Scientist: The target is a restriction endonuclease domain-containing protein from Nitrospirota, possibly just one domain of it.

Target sequence: MSTITREAGIQTLHDQVVSLVAQRWAKTVPSKVTINTDAERTRWAASDRSYPDVVGWSLSAGRNTIEWIAEVETEESLSEPDTQSRWREDAVLGVPFYLFVPKGHRETAQKLAAITGVTLNCVYEYFFLNATFQLS

Our starting point is an 80-residue minibinder: SSSLKQAIELVGAQAIMIYQKSGKSIDEVVDEAAETMMKNYRSLLERYGYDLDDPKVAEKLTKALKKIYREQLEEAKRSQ

The two are predicted to dock like this:
Amino acid sequence: MSTITREAGIQTLHDQVVSLVAQRWAKTVPSKVTINTDAERTRWAASDRSYPDVVGWSLSAGRNTIEWIAEVETEESLSEPDTQSRWREDAVLGVPFYLFVPKGHRETAQKLAAITGVTLNCVYEYFFLNATFQLS
Amino acid sequence: SSSLKQAIELVGAQAIMIYQKSGKSIDEVVDEAAETMMKNYRSLLERYGYDLDDPKVAEKLTKALKKIYREQLEEAKRSQ
Repeated sequence: MSTITREAGIQTLHDQVVSLVAQRWAKTVPSKVTINTDAERTRWAASDRSYPDVVGWSLSAGRNTIEWIAEVETEESLSEPDTQSRWREDAVLGVPFYLFVPKGHRETAQKLAAITGVTLNCVYEYFFLNATFQLS
Repeated sequence: SSSLKQAIELVGAQAIMIYQKSGKSIDEVVDEAAETMMKNYRSLLERYGYDLDDPKVAEKLTKALKKIYREQLEEAKRSQ
């Protein structure tokens, strides 16, 4: 399992954005949404090689079936070499894979996914406007 | 766009939610937000060059954060 090590403040920021993403999507998607952060970790991913930041589970499958996953990056993590390895491990799950990056970093993330050989369903940018969390 | 700016904005967003859900004054929430930023994001602040072991630096930064959060809370109040 590849694990990225973050500075404490960067880890706090990452985990809080993960929570915000999960909260937003839990209100809009027909999935059960769980997270994996430094303070809260789940092994609901079917692979011992992957703990995606956000996991969407089927409500209708009658089993714990993963429907989609998402990763949240910070400016710092996009430049880390282990990020590409983590994306490759996540992609093994074979489900829709979403990426959330800071505003201004969509193109960088798309280039990194192409280099890594990972297909992302969508790359969202996150930011705050008037202290309100935004996705675009 | 910087991680520091995003952390400051995130703490402000949380402060607004606390203000809207509690009976606390803007002053109380501003103080709590600045404290949260200084405590939870200390290493990030240090990464951006703030020597928080220097009490003059810590005091100056706390005052700057309180000003930012007061502006955000007053704007949120007007926008309701």

Where does it sit?

Colleague: The binder's first helix lies against target helix residues Leu13, Gln16 and Leu20, strand residues Tyr126 and Phe128, and loop residue Ala131. Its second helix meets the target from Glu7 to Gln16. All structures and outcomes here come from prediction and may not reflect real binding.

Scientist: In the opening round, would substituting binder Tyr41 to Ile improve our hit?

Colleague: No, it's a large predicted setback. Tyr41, on the second helix, rests against target Gly9, Thr12 and Leu13 and hydrogen-bonds to Gln16. With Ile, no reliable pose emerges, probably because it lacks both the ring's reach and the hydroxyl.

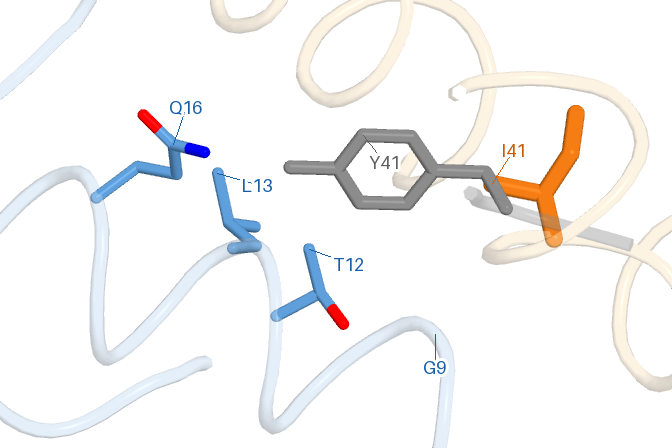
Tyr41 to Ile beside target Gly9, Thr12, Leu13 and Gln16, with the old side chain gray, the new one orange and target residues blue. In every panel, a dashed line is a polar contact in that particular model; a bond that most other predictions lack is treated as absent in the text.

Scientist: Is binder Gln6 to Arg neutral for binding?

Colleague: No, it's predicted to be highly detrimental. Gln6, on the first helix, touches target Leu13 and Tyr126, while the Arg variant has no dependable placement. A long, charged side chain may sit badly among those hydrophobic neighbors.

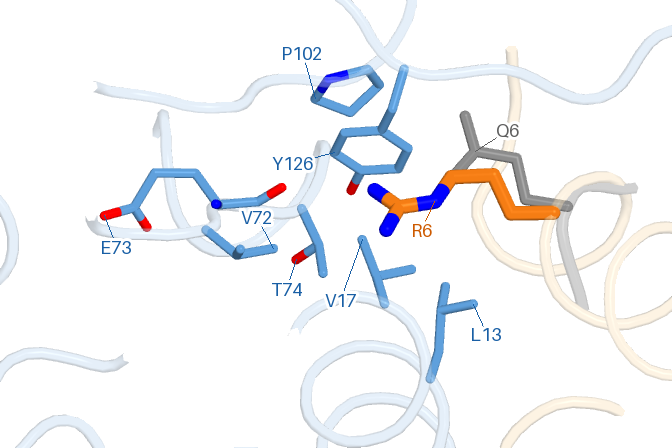
Gln6 to Arg, overlaid on the earlier pose, near target Leu13, Val17, Pro102 and Tyr126.

Scientist: Binder Gln6 to His: keep or toss?

Colleague: Toss; predicted binding worsens, though less than with Arg. Gln's contacts with target Leu13 and Tyr126 again give way to an uncertain pose. A rigid, polar ring may fit there less readily than flexible Gln.

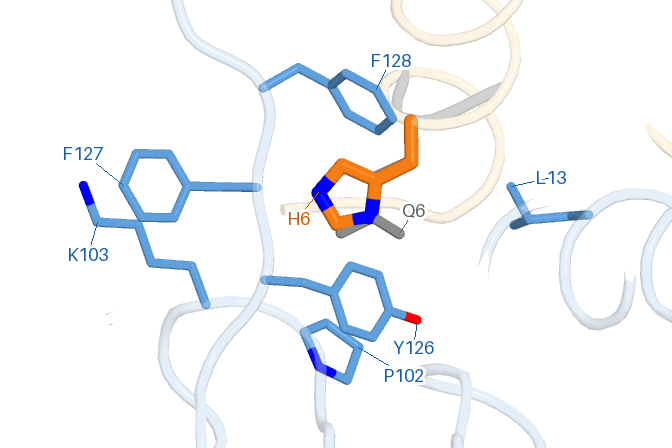
Gln6 to His near target Leu13, Pro102, Tyr126 and Phe128.

Scientist: Does binder Ala13 to Pro give the target a stronger partner?

Colleague: No, a much weaker one is expected. Ala13 nestles against target Phe128 and Ala131, and with Pro the binder finds no convincing position. Proline lacks the backbone hydrogen that helical bonding needs, so it probably distorts the first helix.

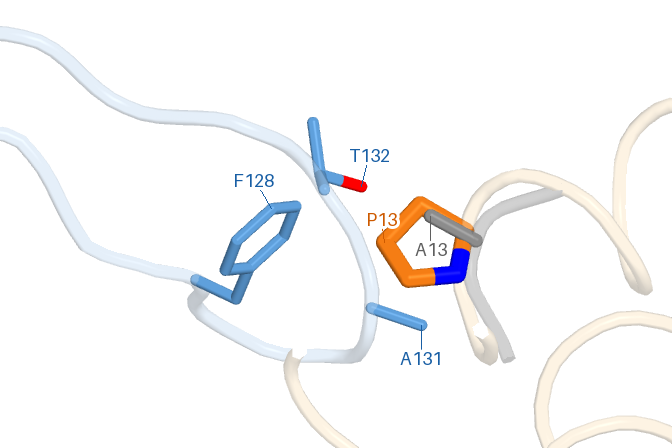
Ala13 to Pro, overlaid on the earlier pose, near target Phe128, Ala131 and Thr132.

Scientist: Is binding better after binder Tyr41 to Gly?

Colleague: No, it's predicted to be far worse. Gly removes the side chain that covers target Gly9, Thr12 and Leu13 and bonds to Gln16, and the pose becomes unreliable. Together with Ile, this suggests the position depends on Tyr's ring, its hydroxyl or both.

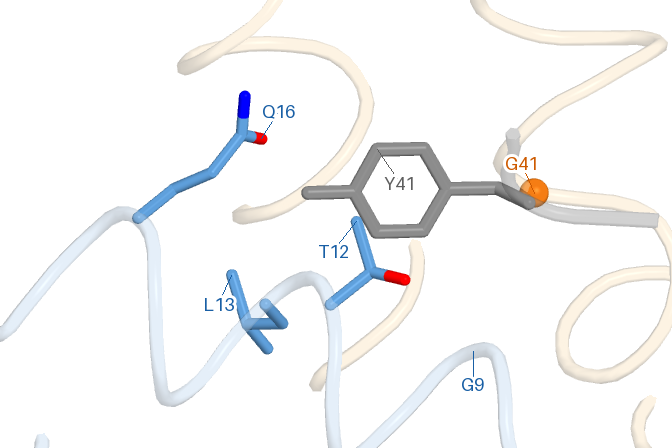
Tyr41 to Gly, overlaid on the earlier pose, beside target Gly9, Thr12, Leu13 and Gln16.

Scientist: Would binder Gly12 to Asp improve on the current lead?

Colleague: No, the prediction is a major setback. Gly12, on the first helix, only grazes target Ala131, and the Asp variant has no trustworthy pose. So faint a contact explains little, though there may be no room for a charged side chain.

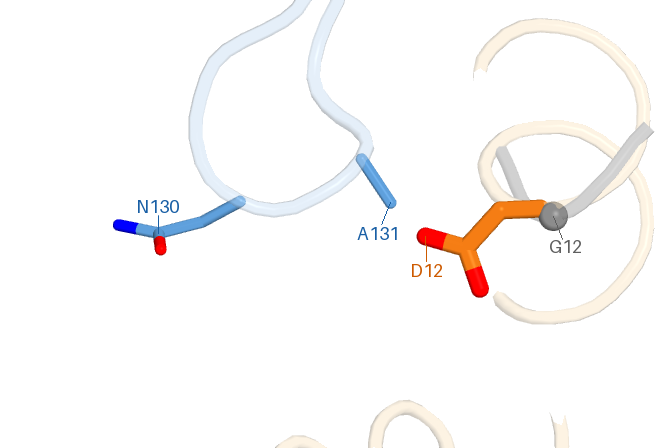
Gly12 to Asp, overlaid on the earlier pose, near target Asn130 and Ala131.

Scientist: Is binder Glu9 to Phe a neutral substitution?

Colleague: No, it's expected to be detrimental. Glu9 leans on target Phe128 from the first helix. Pairing aromatic rings sounds attractive, but Phe leaves the placement uncertain, perhaps because its bulk is hard to accommodate.

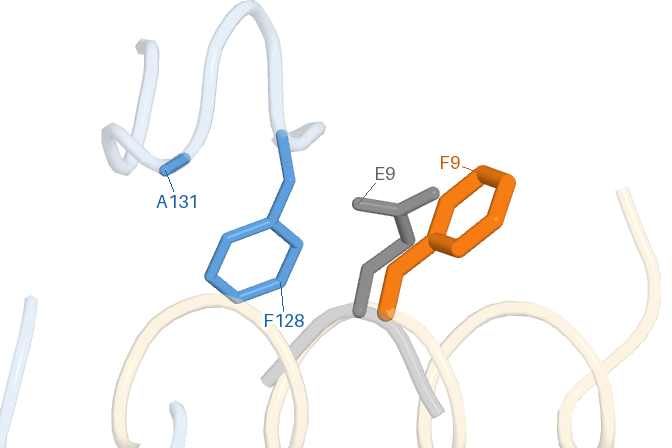
Glu9 to Phe near target Phe128 and Ala131.

Scientist: Keep or toss binder Leu10 to Phe?

Colleague: Toss; modelled binding worsens sharply. Leu10, also on the first helix, fits among target Gln16, Leu20 and Phe128, whereas Phe yields no settled pose. Both are hydrophobic, so size or shape is the likely problem.

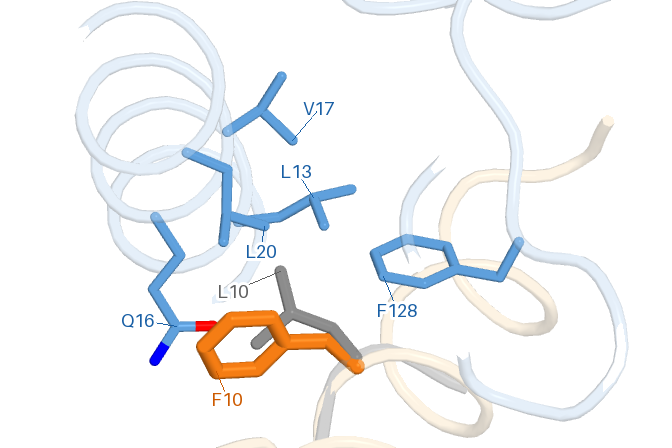
Leu10 to Phe among target Leu13, Gln16, Val17, Leu20 and Phe128.

Scientist: Could you check whether binder Leu44 to Tyr makes a stronger partner?

Colleague: It's predicted to make a far weaker one. Leu44, on the second helix, makes a hydrophobic contact with target Ile10. With Tyr there is no credible pose, possibly because the larger ring crowds the target's helix.

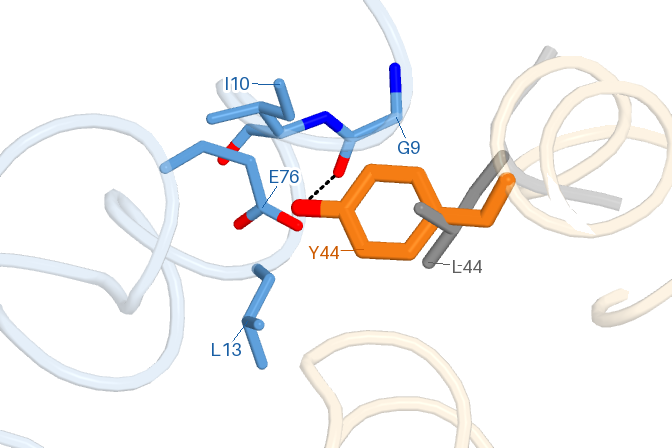
Leu44 to Tyr near target Gly9, Ile10, Leu13 and Glu76.

Scientist: Is binding better after binder Ile16 to Tyr?

Colleague: Yes, far better in the prediction, and this becomes the current lead. Ile16, on the first helix, just brushes target Ala131, while Tyr settles firmly against it. The longer, flat side chain plausibly bridges a gap to that loop, though this contact alone may not explain so large a gain.

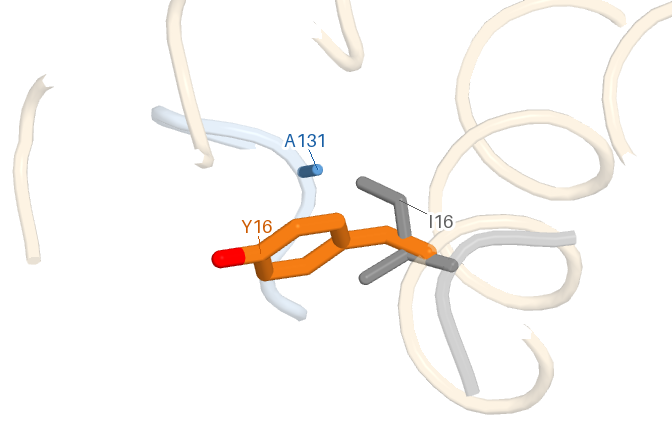
Ile16 to Tyr beside target Ala131.

Scientist: Would adding binder Gln6 to Leu improve our hit?

Colleague: Yes, it's a predicted improvement, so the current lead now carries Leu6 and Tyr16. With Tyr16 in place, Gln6 rests only on target Leu13. Leu keeps that contact and adds target Pro102 and Phe128. This patch seems to prefer a compact, nonpolar side chain, which also fits the results for Arg and His.

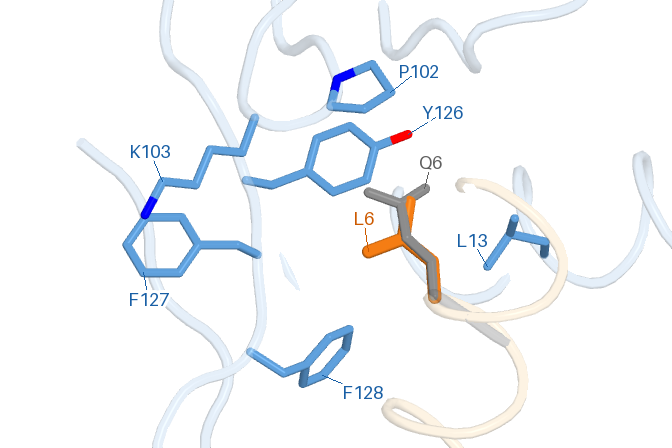
Gln6 to Leu near target Leu13, Pro102, Tyr126 and Phe128.

Scientist: Is binder Ser43 to Asp neutral for binding?

Colleague: Yes, about neutral as modelled, so Ser stays. On the second helix, Ser43 hydrogen-bonds to the backbone of target Gly9. Asp lies against target Ala8 instead, and binder Arg47 loses its close packing with target Glu7. Either the changes offset each other or these contacts matter little.

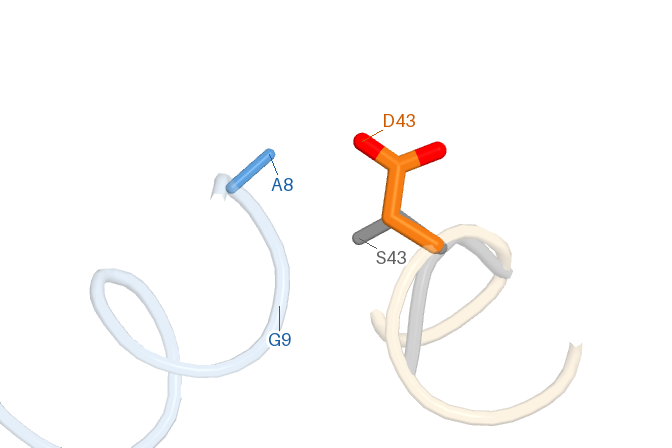
Ser43 to Asp beside target Ala8 and Gly9.

Scientist: Binder Ala7 to Trp: keep or toss?

Colleague: Toss; expected binding is far worse. Ala7, on the first helix, lightly touches target Leu13, and the Trp variant has no clear placement. A light contact needn't mean spare room, and the big double ring probably collides with the target's helix.

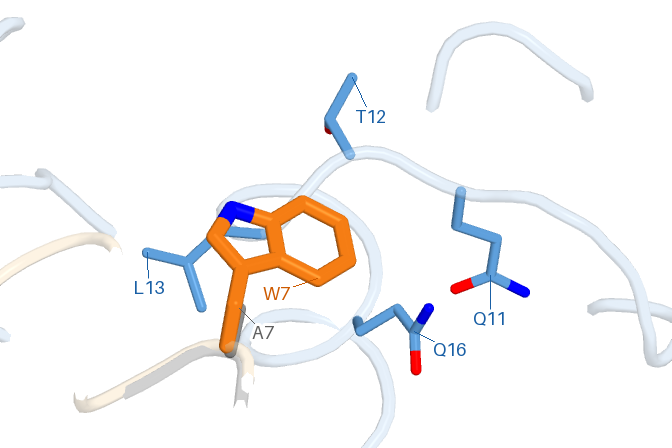
Ala7 to Trp near target Gln11, Thr12, Leu13 and Gln16.

Scientist: Does binder Arg42 to Pro give the target a stronger partner?

Colleague: No, a roughly equivalent one is predicted, and Arg stays. Neither residue makes a lasting target contact from this spot on the second helix. Elsewhere, binder Ala76 meets target Asn130, while binder Arg47 loses packing with target Glu7. Proline may be tolerated because it sits outside the contact surface, unlike at binder position 13.

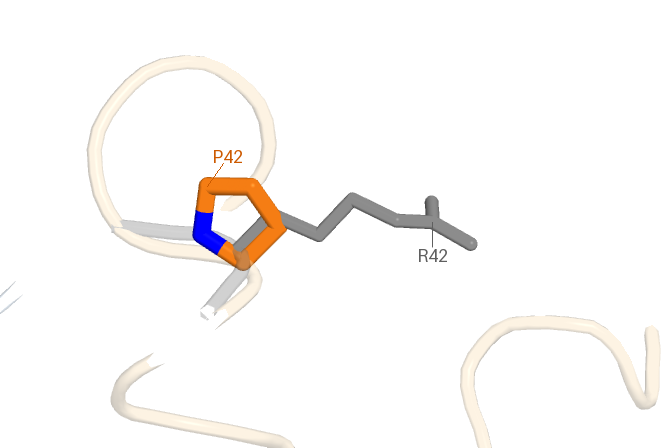
Arg42 to Pro, with no target residue close enough to be drawn.

Scientist: Is binding better after binder Glu9 to Asn?

Colleague: Not better; it's essentially unchanged in the prediction, so Glu remains. Both touch target Phe128, and binder Leu6 picks up target Tyr126. The negative charge looks dispensable. Given the Phe result, a polar side chain of modest size seems to suit this spot.

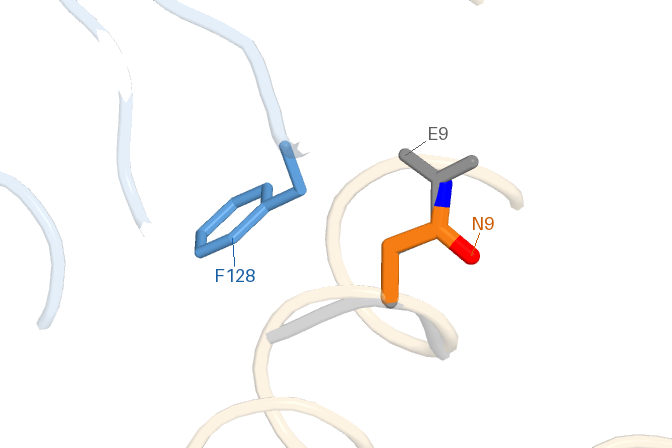
Glu9 to Asn beside target Phe128.

Scientist: Would binder Leu10 to Ile improve on the current lead?

Colleague: No, it's a predicted setback. Ile keeps Leu's contacts with target Gln16 and Phe128 but loses Leu20, and binder Leu6 trades target Leu13 for Tyr126. Ile branches closer to the backbone, which may limit its reach. Since Phe also fares poorly, Leu's particular shape appears to matter.

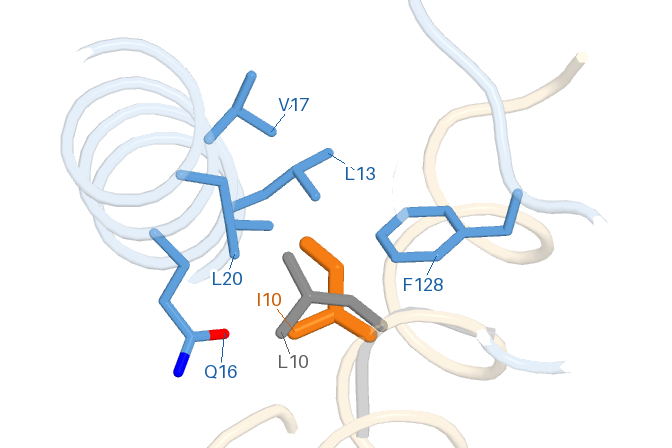
Leu10 to Ile among target Leu13, Gln16, Val17, Leu20 and Phe128.

Scientist: Which design comes out best overall?

Colleague: The one carrying Ile16 to Tyr and Gln6 to Leu. It has a confidently modelled interface and is predicted to bind far better than the start.

Final sequence: SSSLKLAIELVGAQAYMIYQKSGKSIDEVVDEAAETMMKNYRSLLERYGYDLDDPKVAEKLTKALKKIYREQLEEAKRSQ

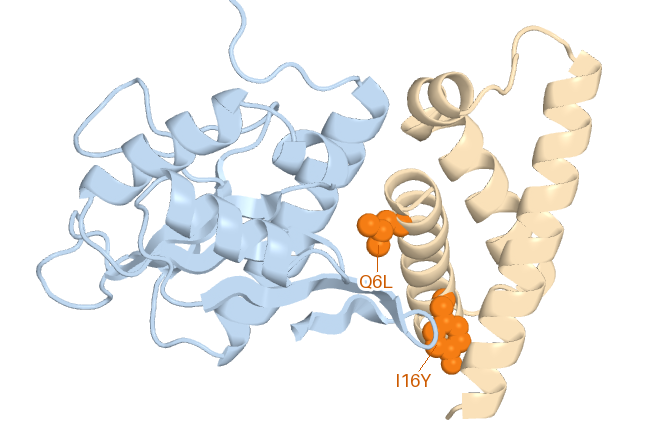
The whole final complex, with the target pale blue, the binder pale orange and the substituted Leu6 and Tyr16 side chains as orange spheres.

Scientist: So what does this target want from a binder?

Colleague: On the binder's first helix, the predictions favor Leu6 and Leu10 filling the largely hydrophobic surface around target Leu13, Leu20, Pro102 and Phe128, with Tyr16 reaching target Ala131. They favor keeping binder Ala7, Gly12 and Ala13 small, and accept Glu or Asn at position 9.

On the second helix, they favor Tyr41, with its ring against the target's helix and its hydrogen bond to target Gln16, and Leu44 against target Gly9 and Ile10. Binder positions 42 and 43 look more forgiving. Binder Ser3 also hydrogen-bonds to target Glu76, and binder Arg47 forms a salt bridge with target Glu7, but neither is tested by substitution.

In the binder, the predictions argue against Arg or His at position 6, aromatic rings at 7, 9, 10 and 44, Ile at 10, Asp at 12, Pro at 13, and shrinking Tyr41.